# Mutating an antibody Fv against a helix-turn-helix protein

The starting design is an antibody Fv that sits across a helix and adjoining loop of its target, a DNA-binding helix-turn-helix protein from Eubacteriales. All structures and binding outcomes here are computed, and none has been measured.

Target: MALTIQERLKDLRVERGLTLGQLAEQTHLSKSALGSYEADDFKDISHYALIRLAKFYGVTADYLLGLA

Starting design: VH: QVQLVQSGAEVKKPGSSVKVSCKASGYTFTDAVMSWVRQAPGQGLEYLGYIGLDVLVPNYNDKFKGRVTITADKSTSTAYMELSSLRSEDTAVYYCARRDVRPFRPQTEVWGQGTMVTVSS VL: DVVMTQSPLSLPVTLGQPASISCRSSQSLDDRVLQMHRYWFQQRPGQSPRRLIYKVSNRDSGVPDRFSGSGSGTDFTLKISRVEAEDVGVYYCMQILEGQYTFGQGTKLEIK

Modelled complex:
């Protein structure tokens, strides 16, 4: 079963061994927002956050969105 | 193809420090996480920590309580592990290992040849 | 803290026969992504370790297809469909949880 956007974000963070706090410091996004993006029922992520996370993780936005 | 070459064997006295280097060649240095793992003679694998090679944020095994420092130098494609306050039980082969963190491609993990560190009085 | 328990610790196998090594985490995980971060390594005599399986069931590049991984919850398994002479060595499971890598004790596979 393909990973959801929430699961892909969590997978990328866990694989790099980052806490939400460390990710927040590196991306300049709030820790609470980052936690929300990884939550099971969260459906909205701003284009600002999406672009920043895609650049930080070195992946495409298409991958994060499940389109790739 | 990525290759990892580690610095040579070291003999150290208790209470001193050792710094092991791990030089990467081949692909882009920064697309990965570099891990450090040790193996005492006749024993299993024990994790020390790792560093993301792009953002240079280390994470450490809590067991070592500030005795380990992991760094990397992008300009020389080299990662370092320093272990301080050495004890005889720190005698082990120390390995670096690099894993690719980009999704949707065949994954590889490359290990260095190991560095024997012997701690004896 | 999390303990990874391998079974068996010693595994004598006849050439050409299947082999199975299991690993159990002491901590139950409710998170599908966290359960995915489970790995298998091989260390042949006198060599550096080599990763065989990443994220439960994916073979590393160059790993023969006779190696397979599976599992969920607290348990995951490495299987070798037909053991060959070059498979002699020690096999380690590993889990990444909260930035910590935890290895199992190792399973020594030998040809009997």
């Amino acid at each position: 079963m393909a990973l959801t956007i929430q699961e892909r974000l969590k997978d990328l963070r866990v694989e790099r061994g980052l806490t939400l706090g460390q990710l927040a410091e590196q991306t300049h996004l709030s820790k609470s927002a980052l936690g929300s993006y990884e939550a099971d029922d969260f459906k909205d992520i701003s284009h600002y956050a999406l672009i920043r996370l895609a650049k930080f993780y070195g992946v495409t936005a298409d991958y994060l969105l499940g389109l790739a | 193809q990525v290759q990892l070459v580690q610095s040579g064997a070291e003999v150290k006295k208790p209470g001193s420090s050792v710094k092991v280097s791990c030089k990467a060649s081949g692909y882009t240095f920064t697309d990965a996480v570099m891990s450090w793992v040790r193996q005492a003679p006749g024993q299993g694998l024990e994790y020390l920590g790792y560093i993301g090679l792009d953002v240079l944020v280390p994470n450490y095994n809590d067991k070592f309580k500030g005795r380990v420092t992991i760094t990397a130098d992008k300009s020389t494609s080299t990662a370092y592990m320093e272990l301080s306050s050495l004890r005889s039980e720190d005698t082990a082969v120390y390995y670096c290992a690099r894993r690719d963190v980009r999704p949707f491609r065949p994954q590889t993990e490359v290990w260095g040849q190991g560095t024997m560190v012997t701690v004896s009085s | 803290d999390v303990v990874m328990t391998q079974s068996p610790l010693s595994l004598p196998v006849t050439l050409g026969q299947p082999a199975s090594i299991s690993c159990r985490s002491s901590q139950s995980l409710d998170d599908r992504v966290l359960q995915m971060h489970r790995y298998w390594f091989q260390q042949r005599p006198g060599q550096s370790p080599r990763r065989l399986i990443y994220k439960v069931s994916n073979r590393d590049s160059g790993v023969p297809d006779r190696f397979s991984g599976s599992g969920s919850g607290t348990d995951f398994t490495l299987k070798i469909s037909r053991v060959e002479a070059e498979d002699v060595g020690v096999y380690y499971c590993m889990q990444i949880l909260e930035g910590q890598y935890t290895f199992g004790q190792g399973t020594k596979l030998e040809i009997k």

Numbering is sequential along each chain. The light chain meets the charged helix: its Asp31 pairs with target Lys10, its Arg32 with target Glu7, and its Lys55 with target Asp11 and Glu15. Heavy Arg99 and Tyr50 hydrogen-bond to the target backbone at Glu15 and Gly17, respectively, while heavy Pro103 and Phe104 rest against target Tyr63. This design is the current lead at the outset.

## Heavy Val55 to Ile and heavy Phe104 to Met

Heavy Val55, in CDR-H2, touches target Phe56, and heavy Phe104, in CDR-H3, touches target Tyr63 and Ala68. With both mutations in the sequence, predicted affinity is about unchanged, so neither is kept.

The isoleucine adds target Leu18 and Gln26, while the methionine gives up target Ala68. These changes may offset each other, or both may matter little.

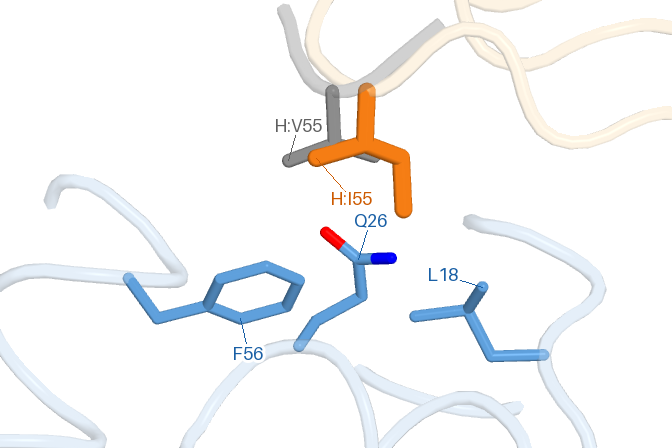
Heavy Val55 to Ile, with the old side chain gray, the new one orange, and target Leu18, Gln26 and Phe56 blue. Only one of the repeated predictions is pictured each time, with dashes for its possible hydrogen bonds; some don't hold up in repeat predictions, and the text doesn't count them.

## Heavy Pro103 to Tyr and light Val33 to Lys

Heavy Pro103 lies against target Val59 and Tyr63, and light Val33, in CDR-L1, against target Glu7, Lys10 and Asp11. Computed affinity worsens with this pair.

The variant cannot be placed reliably on the target. Either larger side chain might crowd the interface, but their effects cannot be separated.

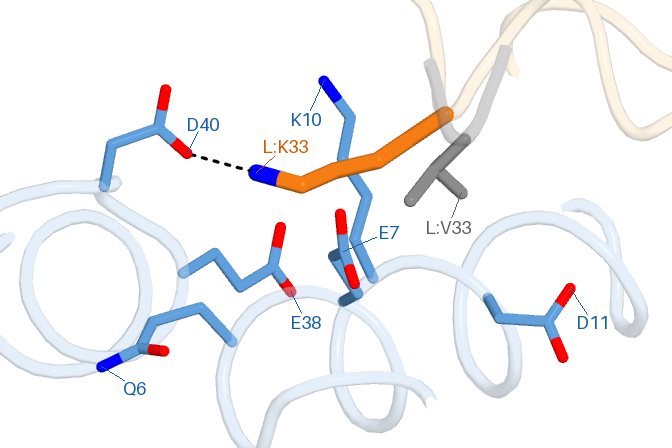
Light Val33 to Lys, with target residues including Glu7, Lys10 and Asp11.

## Light Val33 to Asp and light Lys55 to Ser

This variant replaces the same valine along with the CDR-L2 lysine that bridges target Asp11 and Glu15. It is expected to fall short of the current lead in binding.

Again its position on the target is uncertain. Adding a negative charge and removing a positive one plausibly suits this largely acidic surface poorly.

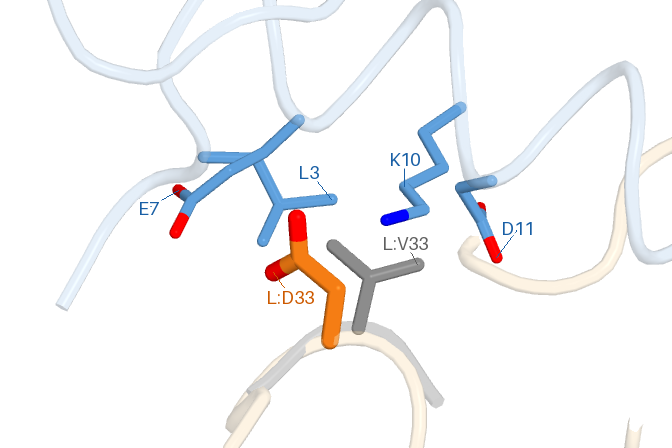
Light Val33 to Asp, laid onto the earlier design's pose, with target Leu3, Glu7, Lys10 and Asp11.

## Heavy Asp54 to Arg

Heavy Asp54, in CDR-H2, makes no consistent contact. Once arginine replaces it, modelled affinity stays about the same, and the current lead stands.

The arginine reaches target Phe56 and Gly58 but forms no salt bridge, which may be why reversing the charge matters little.

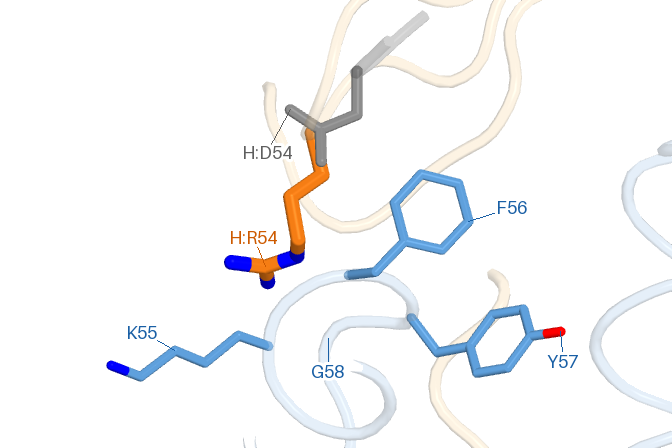
Heavy Asp54 to Arg, with target Lys55, Phe56, Tyr57 and Gly58.

## Heavy Arg102 to Gly

Heavy Arg102, in CDR-H3, only grazes target Gly58. With glycine here, predicted affinity improves, and the variant becomes the current lead.

The glycine backbone hydrogen-bonds to target Glu15, although heavy Phe104 loses target Ala68. Glycine allows unusual backbone angles, which may let the loop turn into this bond.

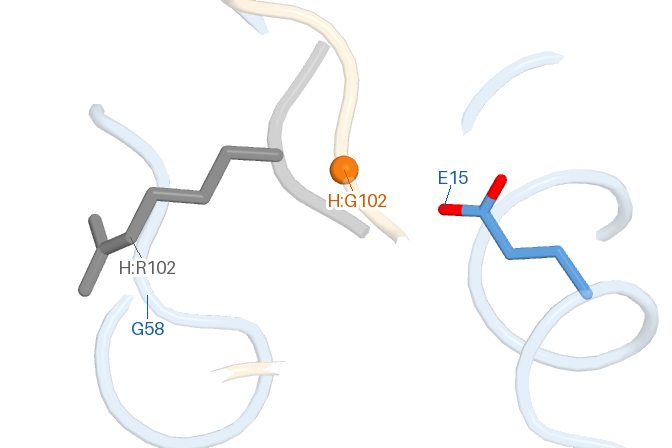
Heavy Arg102 to Gly, with target Glu15 and Gly58.

## Light Gly99 to Ala

Light Gly99, in CDR-L3, has no stable partner on the target. Given alanine, the variant is expected to bind better than the current lead, and it takes over.

The new methyl group brushes target Gly17 and Thr19, and neighboring light Glu98 gains a salt bridge to target Arg13. Alanine may steady the loop in a useful shape.

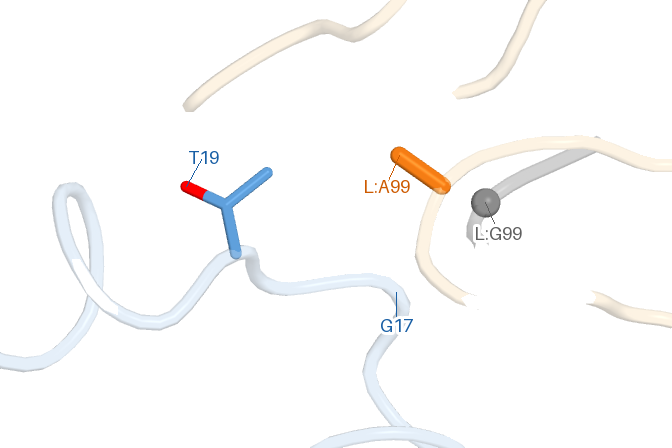
Light Gly99 to Ala, with target Gly17 and Thr19.

## Heavy Asn59 to Thr and heavy Arg99 to Lys

Heavy Asn59 hydrogen-bonds to target Gln22 and the target Gly17 backbone, and heavy Arg99 to the target Glu15 backbone. Together, these mutations lower predicted affinity.

Threonine keeps both bonds, but lysine merely skims target Glu15, and the bridge to target Arg13 disappears. Losing arginine's longer reach is a possible cause, though it is not tested alone.

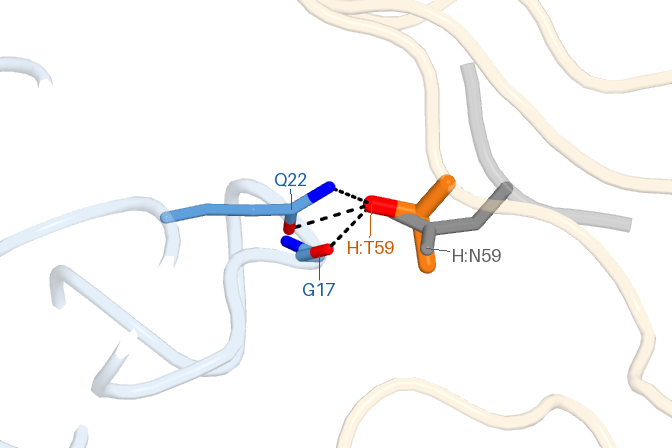
Heavy Asn59 to Thr, with target Gly17 and Gln22.

## Light Val33 to Asn and light His37 to Ile

Light Val33 contacts target Glu7, Lys10 and Asp11. Light His37 hydrogen-bonds to target Asp11 and touches target Val14 and Glu15. Computed affinity worsens when both are replaced.

Asparagine retains only target Lys10, isoleucine retains only target Val14, and the target Arg13 bridge is lost. Reduced contact with the acidic residues probably contributes.

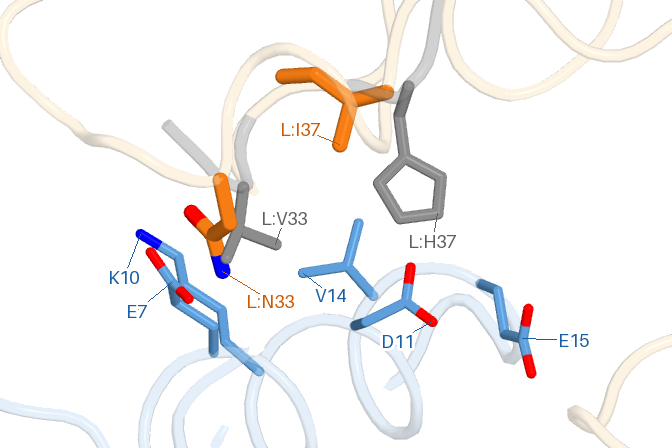
Light Val33 to Asn and light His37 to Ile, with target Glu7, Lys10, Asp11, Val14 and Glu15.

## Heavy Gln107 to Tyr

Heavy Gln107, in CDR-H3, just reaches target Glu15. The tyrosine variant is expected to bind about as well as the current lead and is not carried forward.

The ring lies more fully against that glutamate, but may gain little from covering a charged residue.

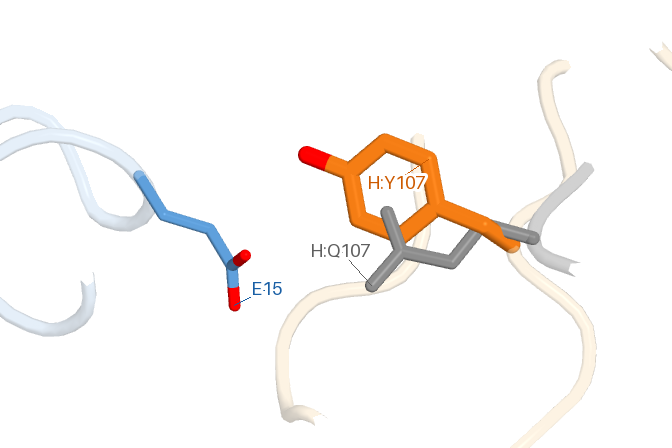
Heavy Gln107 to Tyr, with target Glu15.

## Heavy Arg99 to Met and light Glu98 to Asn

Heavy Arg99 bonds to the target Glu15 backbone, and light Glu98 pairs with target Arg13. Once both mutations are in, predicted affinity is far lower.

Neither new residue holds a contact. Losing both polar links likely explains the large drop, though each one's share is unknown.

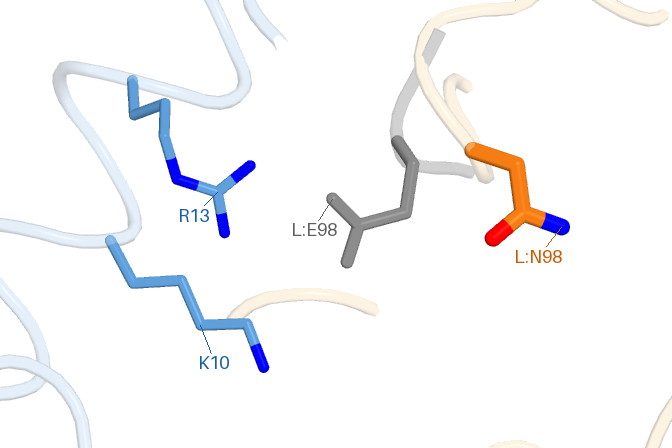
Light Glu98 to Asn, with target Lys10 and Arg13.

## Light Ile96 to Trp

Light Ile96, in CDR-L3, makes glancing contact with target Val14. Modelled affinity is roughly maintained with tryptophan, and the current lead stays.

The ring covers target Val14 and Gly17. The contacts do not explain why this brings no gain.

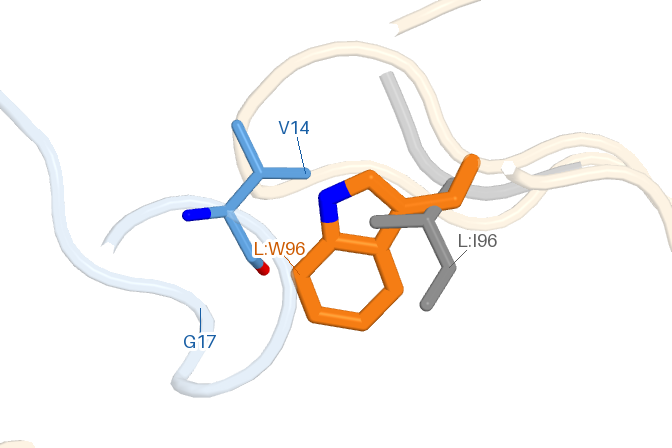
Light Ile96 to Trp, with target Val14 and Gly17.

## Light Val33 to Tyr

Here the valine lying against target Glu7, Lys10 and Asp11 changes alone. The variant is expected to bind less well than the current lead.

Tyrosine keeps target Glu7 and Lys10 but loses Asp11, and the target Arg13 bridge breaks. The site seems to suit a compact nonpolar side chain, consistent with the lysine, aspartate and asparagine variants.

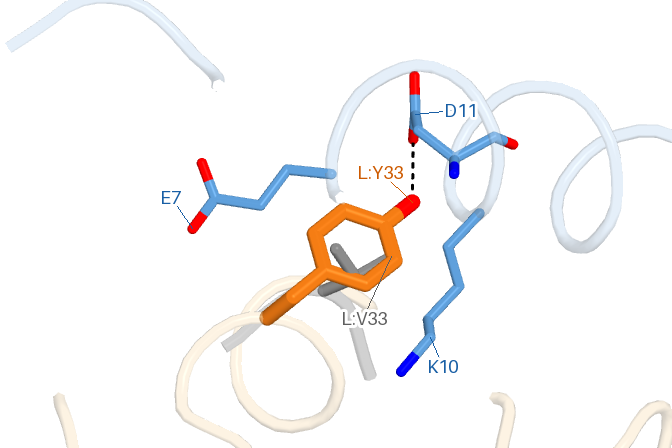
Light Val33 to Tyr, with target Glu7, Lys10 and Asp11.

## Heavy Val57 to Ile

In the current lead, heavy Val57 of CDR-H2 rests on target Gln22. With isoleucine in place, predicted affinity is essentially unchanged, so valine stays.

Isoleucine also reaches target Gln26, but a methyl group against a polar side chain probably adds little.

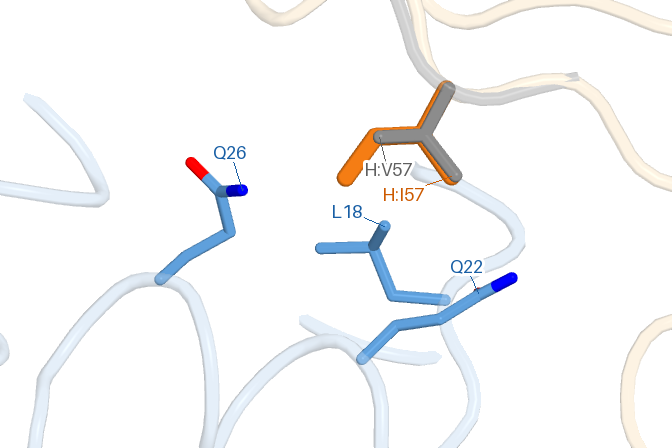
Heavy Val57 to Ile, with target Leu18, Gln22 and Gln26.

## Heavy Gly102 to Pro and heavy Pro106 to Glu

Heavy Gly102 bonds through its backbone to target Glu15, while heavy Pro106 has no lasting contact. Computed affinity worsens with these mutations.

The bond gives way to a faint contact, and the new glutamate finds no partner. Proline's rigid backbone, which lacks an amide hydrogen, may be responsible, though replacing heavy Pro106 could also reshape the loop.

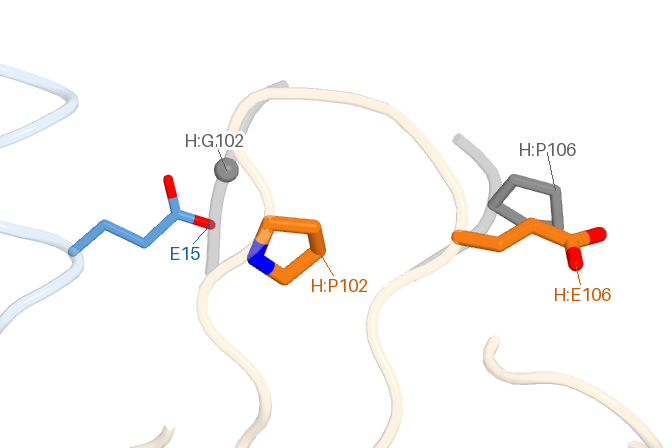
Heavy Gly102 to Pro and heavy Pro106 to Glu, with target Glu15.

## Heavy Val55 to Leu

Heavy Val55 now touches target Gln26 and Phe56. Given leucine, the variant is expected to trail the current lead in binding.

Leucine touches the same residues, so the contacts offer no explanation. Since the isoleucine variant holds level, branching close to the backbone may fit better here.

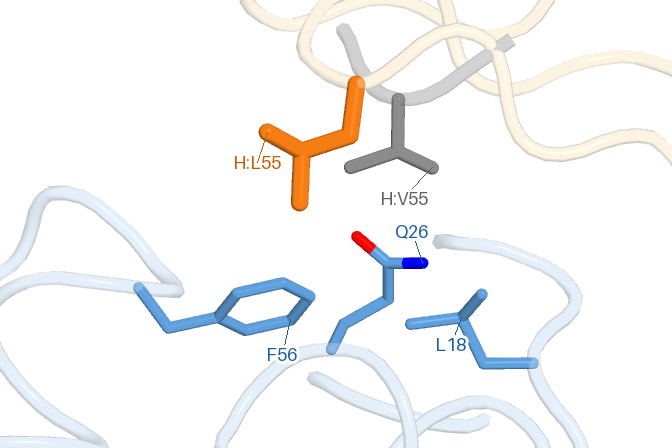
Heavy Val55 to Leu, with target Leu18, Gln26 and Phe56.

## Heavy Val33 to Ile and heavy Gly52 to Asn

Heavy Val33, in CDR-H1, leans on target Arg16, while heavy Gly52, in CDR-H2, has no regular contact. With both mutations, predicted affinity is higher, and the variant becomes the current lead.

Isoleucine stays against target Arg16, and asparagine adds a hydrogen bond to that residue's backbone. The bond and a closer fit could each help, but neither mutation is tested alone.

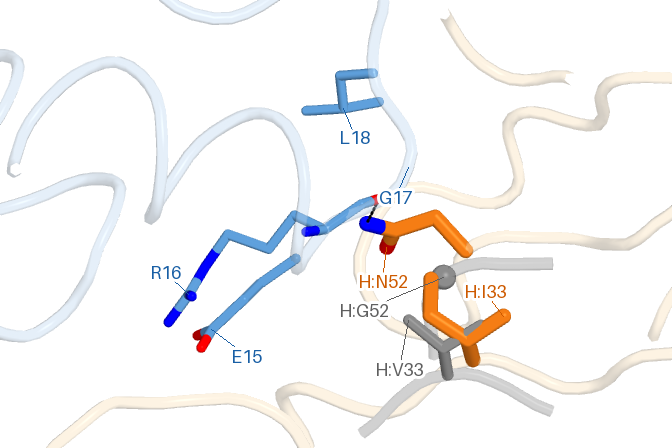
Heavy Val33 to Ile and heavy Gly52 to Asn, with target Glu15, Arg16, Gly17 and Leu18.

## What this target wants from a binder

The best design carries heavy Val33 to Ile, Gly52 to Asn and Arg102 to Gly, plus light Gly99 to Ala. Its interface is confidently modelled, and it is predicted to bind far better than the start.

Final design: VH: QVQLVQSGAEVKKPGSSVKVSCKASGYTFTDAIMSWVRQAPGQGLEYLGYINLDVLVPNYNDKFKGRVTITADKSTSTAYMELSSLRSEDTAVYYCARRDVGPFRPQTEVWGQGTMVTVSS VL: DVVMTQSPLSLPVTLGQPASISCRSSQSLDDRVLQMHRYWFQQRPGQSPRRLIYKVSNRDSGVPDRFSGSGSGTDFTLKISRVEAEDVGVYYCMQILEAQYTFGQGTKLEIK

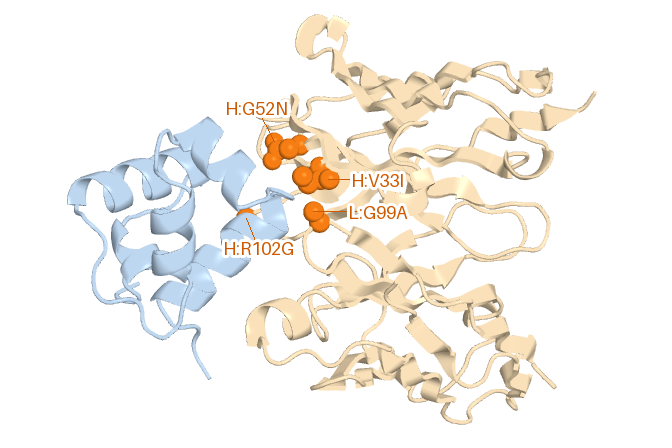
The final complex, with the target pale blue, the binder pale orange and the mutated side chains as orange spheres.

The predictions favor hydrogen bonds to target Glu15 through Gly17, largely to the backbone, supplied by heavy Tyr50, Asn52, Asn59, Arg99 and Gly102. Along the charged helix, they favor complementary partners at light Asp31, Arg32, His37 and Lys55, with a compact valine at light 33 and alanine over glycine at light 99. Heavy Ile33, Val55, Pro103 and Phe104 supply nonpolar contact. The bridge from light Glu98 to target Arg13 is less certain: several variants with lower predicted affinity lose it, yet it is not among the final design's main contacts.

The predictions argue against bulky or polar residues at light 33, leucine at heavy 55, and combinations that remove polar links to target Asp11 or Glu15. Larger side chains that merely touch more of the target bring no clear predicted gain.